# Substitutions in an antibody Fv against a bacterial ABM domain-containing protein

The starting design is an antibody Fv that sits on a largely helical surface of a bacterial ABM domain-containing protein.

Target sequence: MTKFALYVPLEAKPGKEKDVAAFLKSALPLVDAEPGTISWFAIQEGPSSFAIFDTFNDEAGRDAHLNGKVAAALMEKVKTGDLFAKAPQIMKLEIIASKLPK

Starting design: VH: EVHLQQSGPELVKPGASVKMSCKTSGYENYLGSLHWMKQSHGKSLEWIGGIDDYFREITYNQKFKVRATLTVGRSSSTAYMDLRSLTSEDSAVYYCVRDQDSFSKDEFVWGAGTTVTVSS VL: DIVLTQSPGSLTVSLGQRATISCRASESLLLFGKYFLHWYQQKPGQSPKLLIYRASKLDFGIPARFNGSGSGTDFALTINPVEADDVATYFCQQGYRFPQTFGGGTKLEIK

Predicted starting complex, target first:
């Protein structure tokens, strides 16, 4: 049963909104290679506001994601200072109710 | 287990170019980013630039951007740095470093360095 | 660029004494609850050797007499007790943002 999640709000710099969207879309093949990541969503919340929301069955799957290629790519992008208006925060969450396809 | 093997020393004249290499072996899954560092005798280190594993994106220190070119070989396990228009100020040891910045895992592996001597 | 200011530039201590080296960053190095500040030891003719990563964590095989501390912008490396093998130059390095930068170094000598 899916019990754990991450929520990562991302704010694009002015003029970088499409670059952030493209970066998030480019991460999908890396996520597809992660068996412990149950669902993964790249979300646009407003013109310059984005987020990642993803779910895991256990902490091991969440840890593997945080040590994986998607997390590494995000950290590298943060270090460039090119895309994000501020350093992203990663929120570790517990899921209290869910409905998933079977 | 991760091991970096750097190319041998270079003795060159001012105005010349050098190409040095760094080969990573002993990795299992993820290589991480590769970075190049310069150290002049008796001085601290300067970051020249780096390349990430997945996107092959290159980031340069502005100080070196005009004269340095970072590339990778076919397998990503061998990286190269070309330095052009060398002066005596480029005499230094050049290190490659494999670095994986993640939440739970750090892997900092340094090569032994490539000594470049620029003499007239 | 993030400037790392190390002090002192050189330090002479007696065997068995405590040595403390400071590193101050021009901005916070906090990312995702971790400080991306690392400490290296370098002996002449050798590549740098990682001692402490993420401000306070000992690298594999490093003796417990090495200790890293600090937060935000102010960090310290403490060696206690100092042994003969510790004669070297020590550098702090930030991995928080590109370009990565290093402190100017601190030479440790024994009386």
């Amino acid at each position: 049963m899916t019990k754990f999640a991450l929520y990562v709000p991302l704010e694009a710099k002015p003029g970088k909104e499409k670059d952030v969207a493209a970066f998030l879309k480019s991460a999908l093949p890396l996520v597809d290679a992660e068996p412990g990541t149950i669902s993964w969503f790249a979300i646009q919340e407003g013109p310059s506001s984005f987020a990642i929301f993803d779910t895991f069955n256990d902490e091991a799957g969440r840890d593997a994601h945080l040590n994986g290629k998607v997390a590494a790519a995000l950290m590298e992008k943060v270090k460039t200072g090119d895309l994000f208006a501020k350093a992203p925060q990663i929120m570790k969450l517990e899921i209290i109710a869910s409905k998933l396809p079977k | 287990e991760v091991h970096l093997q750097q190319s041998g020393p270079e003795l060159v004249k001012p105005g010349a170019s050098v190409k040095m290499s760094c080969k990573t072996s002993g990795y299992e899954n993820y290589l991480g980013s590769l970075h190049w560092m310069k150290q002049s005798h008796g001085k601290s280190l300067e970051w020249i630039g780096g390349i990430d594993d997945y996107f092959r994106e290159i980031t340069y220190n502005q100080k070196f951007k005009v004269r340095a070119t970072l590339t990778v070989g076919r397998s990503s396990s061998t990286a190269y740095m070309d330095l052009r228009s060398l002066t005596s100020e480029d005499s230094a040891v050049y290190y490659c470093v494999r670095d994986q910045d993640s939440f739970s895992k750090d892997e900092f592996v340094w090569g032994a360095g490539t000594t470049v001597t620029v003499s007239s | 660029d993030i400037v790392l200011t190390q002090s002192p530039g050189s330090l002479t201590v007696s065997l068995g004494q405590r040595a403390t080296i400071s590193c101050r960053a021009s901005e916070s190095l906090l990312l995702f609850g971790k400080y991306f500040l690392h400490w290296y030891q370098q002996k002449p003719g050798q590549s740098p050797k990682l001692l402490i990563y993420r401000a306070s964590k000992l690298d594999f095989g490093i003796p417990a007499r090495f200790n890293g501390s600090g937060s935000g912008t102010d960090f310290a490396l403490t060696i206690n007790p100092v042994e003969a093998d510790d004669v070297a130059t020590y550098f702090c390095q930030q991995g928080y943002r590109f370009p990565q930068t290093f402190g100017g170094g601190t030479k440790l000598e024994i009386k």

Residues are numbered sequentially along each chain, not by an antibody scheme. The heavy chain reaches target N67, K77 and K79 with polar side chains, while aromatic residues from both chains cover a hydrophobic patch around target L66, M75 and I90. All structures and outcomes here are computed predictions rather than laboratory measurements.

## 1. Heavy-chain S33D

Heavy-chain S33, in CDR-H1, grazes target E76. How does S33D change predicted binding?

Result: It erodes predicted binding, and the starting design remains the working design. The candidate cannot be placed reliably on the target. Aspartate may crowd this spot or repel the like-charged E76.

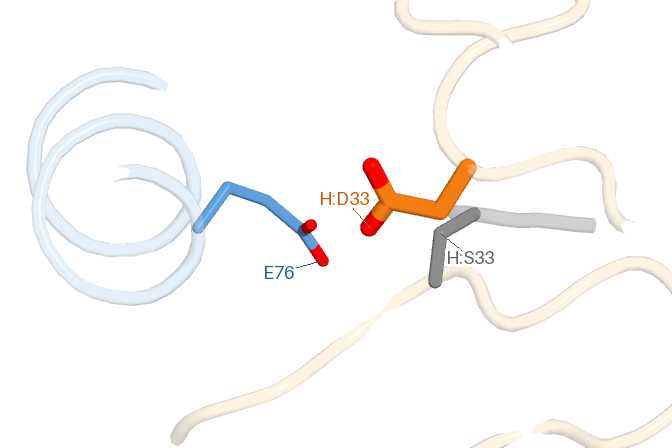
Heavy-chain S33D near target E76, with the old side chain gray, the new one orange and the target blue. Here and below, any dashes link polar atoms that lie close in one sampled model; the description keeps to bonds found in a majority of the models.

## 2. Heavy-chain F103Y

Heavy-chain F103, in CDR-H3, rests against target L66 and I90. Claim: F103Y makes a better binder than the working design. Agree or disagree?

Result: Agree, it is predicted to bind better, and F103Y is kept. Tyrosine retains both contacts and adds packing and a backbone hydrogen bond with target N67. It probably suits this border between hydrophobic and polar surface, even though heavy-chain D52 now lies near the like-charged target E76.

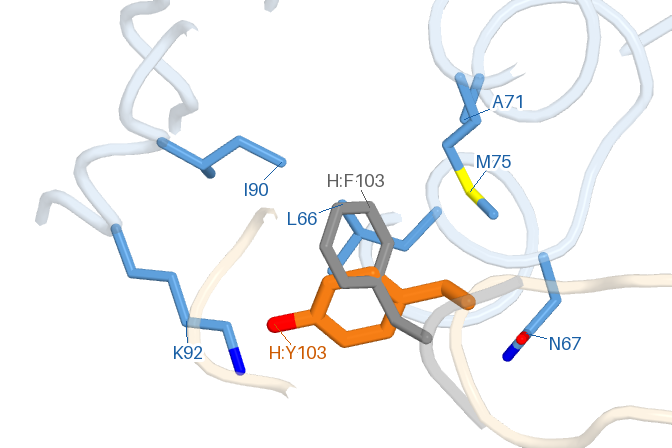
Heavy-chain F103Y with target L66, N67, M75 and I90.

## 3. Heavy-chain D52E + light-chain R97W

Heavy-chain D52, in CDR-H2, lies against target E76, and light-chain R97, in CDR-L3, brushes target K79 and G81. Is D52E + R97W an improvement over the working design?

Result: No, it is predicted to be a large step backward, and neither substitution is kept. No dependable binding arrangement emerges. Glutamate could bring its charge closer to E76, or tryptophan could be too bulky, but their effects cannot be separated.

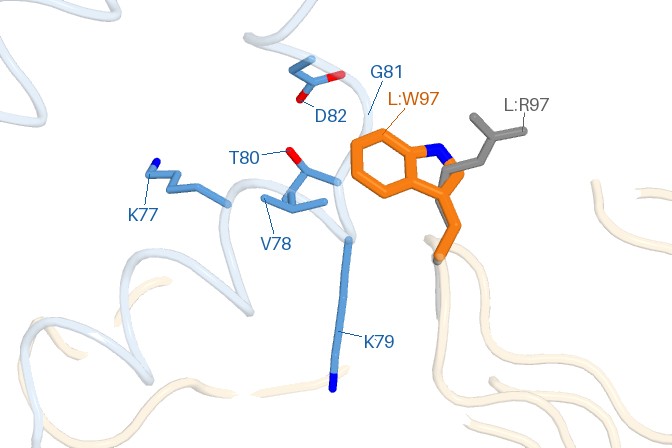
Light-chain R97W, overlaid on the working design's pose, with target K77 through D82.

## 4. Heavy-chain S33T + light-chain F32M

Heavy-chain S33 only skims target E76, whereas light-chain F32, in CDR-L1, nestles among target L74, M75, P88 and I90. What happens to binding with S33T + F32M?

Result: Predicted binding deteriorates sharply, so the working design stands. The candidate's position on the target is uncertain. Losing a broad ring from the hydrophobic patch is a plausible cause, though threonine's extra methyl group may also interfere.

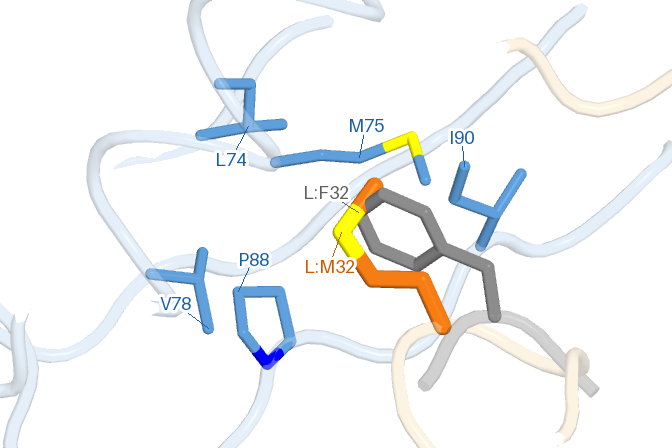
Light-chain F32M with target L74, M75, V78, P88 and I90.

## 5. Heavy-chain E57I + Y103F

Heavy-chain E57, in CDR-H2, forms a salt bridge with target K77, and heavy-chain Y103 contacts target L66, N67 and I90. What happens to affinity when E57I + Y103F is introduced?

Result: Predicted affinity falls, and the pair is dropped. Isoleucine touches K77 but cannot pair with its charge. Phenylalanine contacts target L66, A71, M75 and I90 but loses the backbone hydrogen bond to N67. Either polar loss may outweigh the added packing.

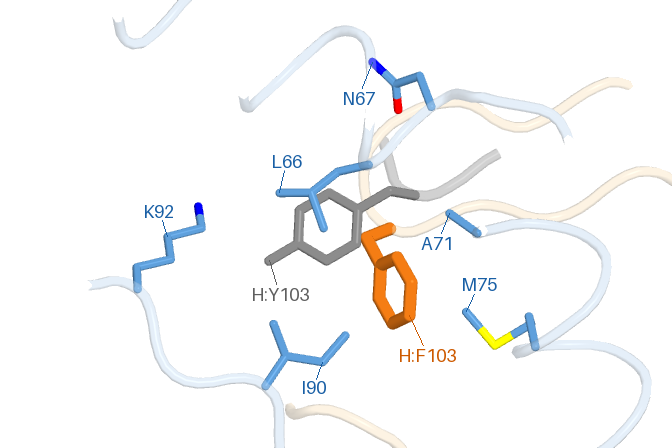
Heavy-chain Y103F with target L66, N67, A71, M75 and I90.

## 6. Heavy-chain D52Y + S102Q

Heavy-chain D52 sits against target E76, while heavy-chain S102, in CDR-H3, hydrogen-bonds to target N67. How does D52Y + S102Q change binding?

Result: It greatly erodes predicted binding and is set aside. The modelled complex is too uncertain to assign contacts. Both side chains grow, so crowding at either site is possible.

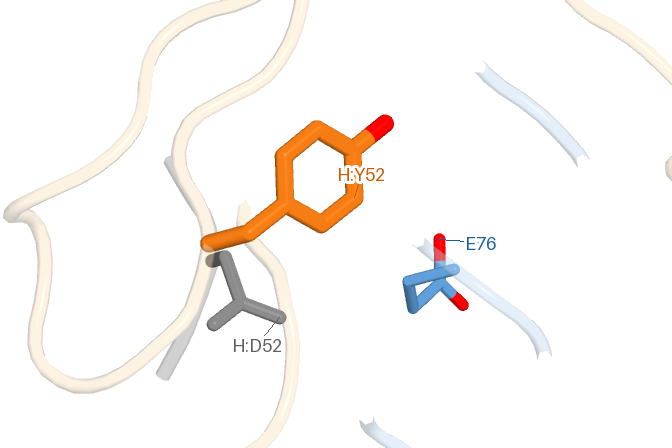
Heavy-chain D52Y with target E76.

## 7. Heavy-chain N29D + D101S

Heavy-chain N29, in CDR-H1, has no consistent target contact. Heavy-chain D101, in CDR-H3, forms a salt bridge with target K79 and lies near target E76. Claim: N29D + D101S binds better than the working design. Agree or disagree?

Result: Agree, it is expected to bind better, and both substitutions carry forward. The new aspartate just reaches target K69, and the serine grazes target A72. Relieving repulsion from E76 may be worth more than the lost salt bridge, although attraction to K69 could also contribute.

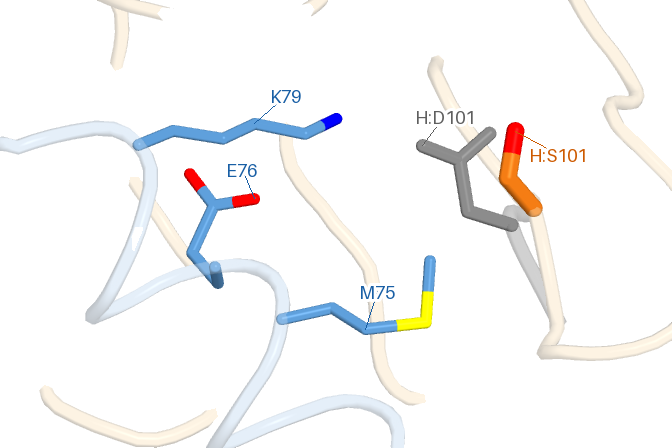
Heavy-chain D101S with target M75, E76 and K79.

## 8. Heavy-chain S102N

Heavy-chain S102 both touches and hydrogen-bonds to target N67. Is S102N an improvement over the working design?

Result: No, predicted binding is on par, and serine stays. Asparagine remains against N67 without the hydrogen bond, suggesting that this bond is dispensable.

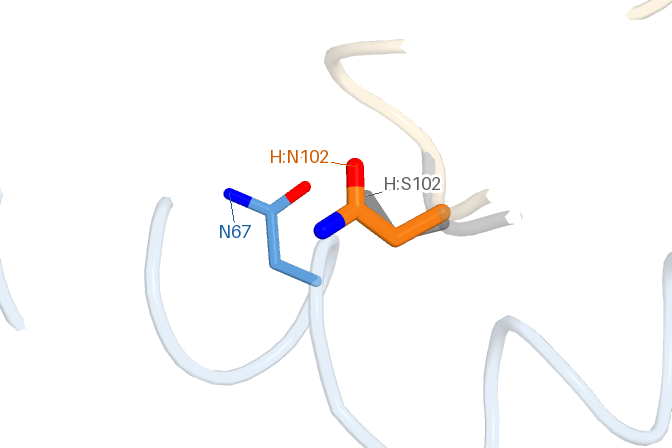
Heavy-chain S102N with target N67.

## 9. Heavy-chain S102V + S104K

Heavy-chain S102 and S104, both in CDR-H3, hydrogen-bond to target N67. What happens to binding when the Fv carries S102V + S104K?

Result: Modelled binding deteriorates severely, and both serines stay. The candidate finds no convincing placement. Branched valine may fit poorly beside N67, or lysine may bring unwelcome length and charge toward a lysine-rich helix.

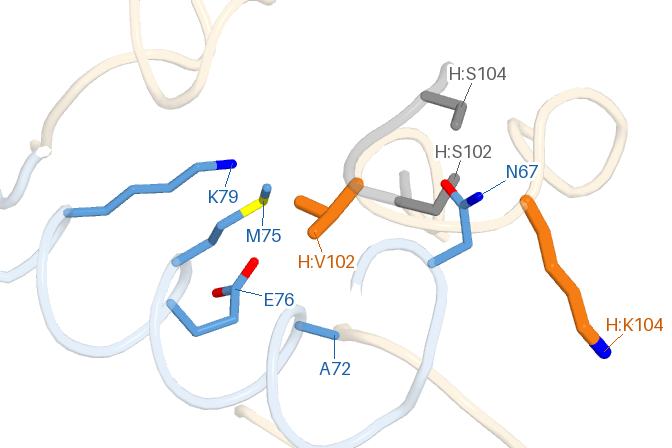
Heavy-chain S102V + S104K with target N67, A72, M75, E76 and K79.

## 10. Heavy-chain S104I + light-chain F98Y

Heavy-chain S104 makes backbone and side-chain hydrogen bonds to target N67. Light-chain F98, in CDR-L3, lies on target K79 and T80, bonding backbone to backbone with K79. What happens to affinity with S104I + F98Y?

Result: Predicted affinity rises, and both join the working design. Isoleucine keeps the backbone bond and packs against N67. Tyrosine preserves the old contacts and adds a hydrogen bond to target E76, which heavy-chain F55 now touches too. The hydroxyl's new bond, isoleucine's packing or both could explain the gain.

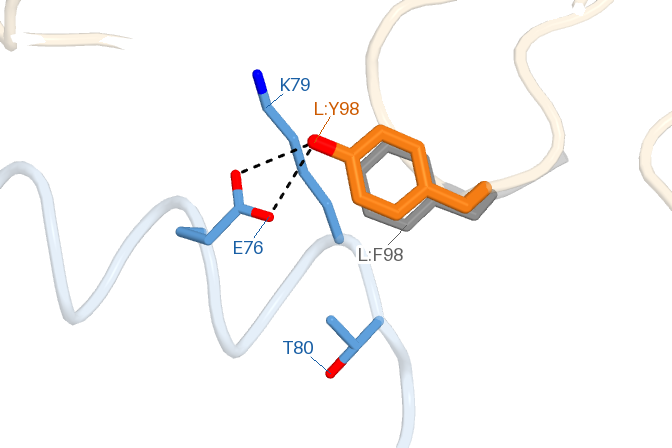
Light-chain F98Y with target E76, K79 and T80.

## 11. Heavy-chain D99E

Heavy-chain D99, in CDR-H3, forms a salt bridge with target K79. How does D99E change binding?

Result: It leaves predicted binding about as it is, so aspartate stays. Glutamate makes the same bridge, and heavy-chain Y103 gains contact with target K92. The flexible K79 can probably accommodate either acid.

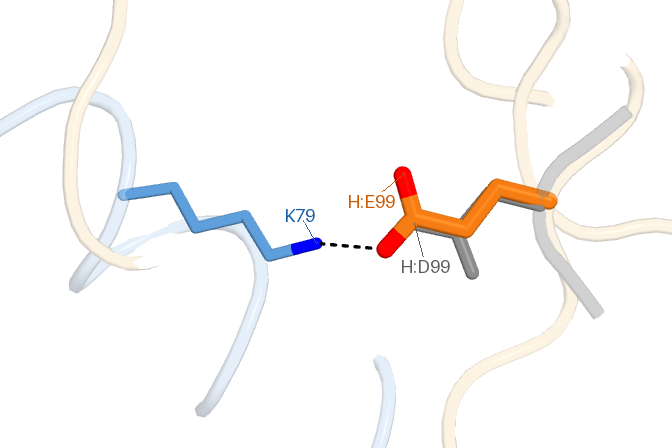
Heavy-chain D99E with target K79.

## 12. Heavy-chain S33V + D106S

In the working design, neither heavy-chain S33 nor heavy-chain D106, in CDR-H3, consistently touches the target. Claim: S33V + D106S makes a better binder. Agree or disagree?

Result: Disagree; it is predicted to bind worse and is dropped. Valine meets target E76, while the new serine makes no lasting contact. E76 loses contact with heavy-chain D52 and lies near another acid, heavy-chain D99. Added bulk may disturb this charged cluster, though an indirect effect of D106S remains possible.

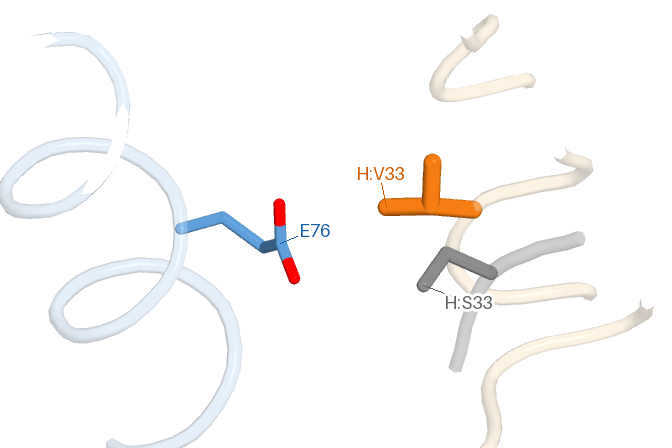
Heavy-chain S33V with target E76.

## 13. Light-chain L31V + Y98R

Light-chain L31, in CDR-L1, leans on target V78. Light-chain Y98 hydrogen-bonds to target E76 and covers target K79 and T80. Is L31V + Y98R an improvement?

Result: No, it is a predicted step backward, and the working design is unchanged. Valine only brushes V78 and the nearby loop. Arginine gains a salt bridge to E76 and keeps the backbone bond to K79, but stops packing against E76 and T80. Looser packing at either position may outweigh this bridge and another gained between heavy-chain D29 and target K69.

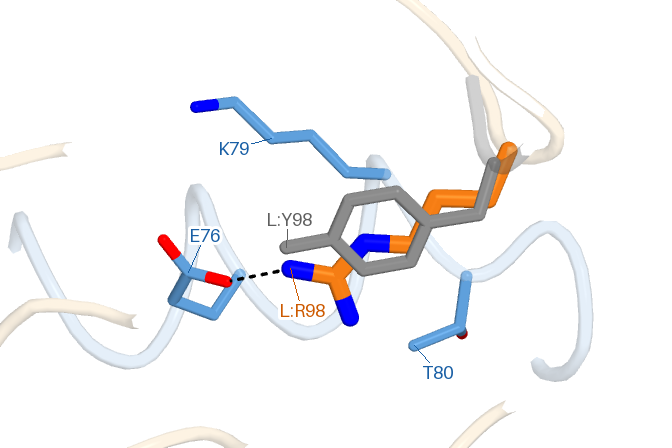
Light-chain Y98R with target E76, K79 and T80.

## 14. Heavy-chain I104L + light-chain L31F

Heavy-chain I104 meets target N67 through packing and a backbone hydrogen bond, and light-chain L31 touches target V78. What happens to binding with I104L + L31F?

Result: Computed binding deteriorates, and neither is kept. The new leucine preserves the N67 contacts. Phenylalanine spreads over target M75, V78, A87 and P88, while light-chain F32 loses M75. The two rings may compete for space, but the contacts do not settle the cause.

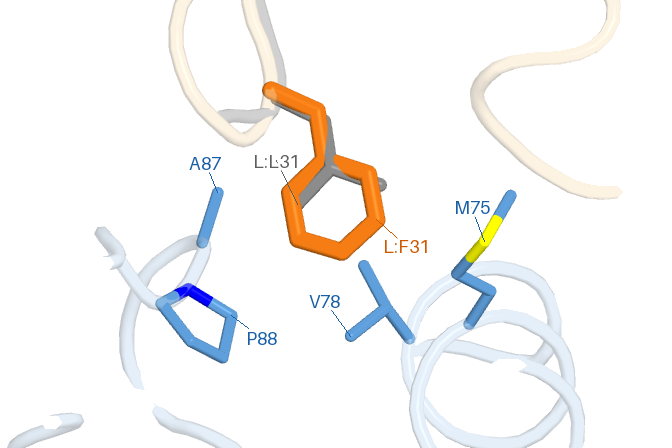
Light-chain L31F with target M75, V78, A87 and P88.

## 15. Light-chain R97F

Light-chain R97 lies along target K79 and G81. What happens to affinity when R97F is introduced?

Result: Predicted affinity falls, so arginine stays. Phenylalanine touches target V78 and K79 but leaves G81, and heavy-chain F55 loses contact with target E76. A flexible, polar side chain may suit this helix end better than a rigid ring.

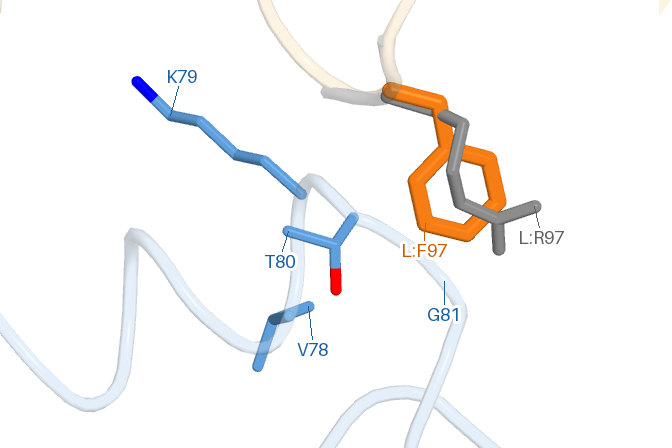
Light-chain R97F with target V78, K79, T80 and G81.

## Which design comes out best?

The best design is candidate 10, carrying heavy-chain N29D + D101S + F103Y + S104I and light-chain F98Y. It is predicted to bind far better than the start, with moderate confidence in the modelled interface.

Final design: VH: EVHLQQSGPELVKPGASVKMSCKTSGYEDYLGSLHWMKQSHGKSLEWIGGIDDYFREITYNQKFKVRATLTVGRSSSTAYMDLRSLTSEDSAVYYCVRDQSSYIKDEFVWGAGTTVTVSS VL: DIVLTQSPGSLTVSLGQRATISCRASESLLLFGKYFLHWYQQKPGQSPKLLIYRASKLDFGIPARFNGSGSGTDFALTINPVEADDVATYFCQQGYRYPQTFGGGTKLEIK

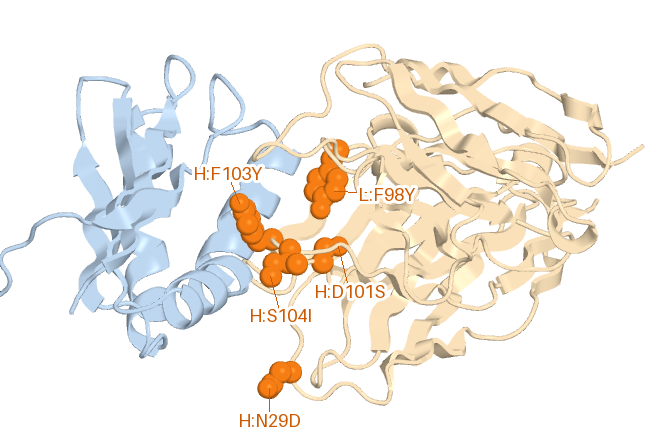
The whole final complex, with the target pale blue, the binder pale orange and side chains that differ from the start as orange spheres.

## What does this target want from a binder?

The predictions favor aromatic rings on the target's hydrophobic surface: heavy-chain F55 on F23 and A73, heavy-chain Y103 on L66 and I90, and light-chain F32 and F36 around M75. Tyrosine at heavy-chain 103 is the only gain traced to a single substitution. Light-chain Y98, which hydrogen-bonds to target E76, and heavy-chain I104, against target N67, are favored as a pair, as are heavy-chain D29 and the small, neutral S101.

They also favor acidic partners for the target's lysines, with heavy-chain E57 at K77 and either acid at heavy-chain 99 for K79. Heavy-chain 102 accepts serine or asparagine, while light-chain L31 and R97 fare best unchanged.

The predictions argue against aspartate at heavy-chain 33, beside target E76, and phenylalanine at light-chain 97. More tentatively, because the evidence comes from paired substitutions, they discourage enlarging heavy-chain 33 or 52, placing lysine at heavy-chain 104, and removing the rings at light-chain 32 or 98.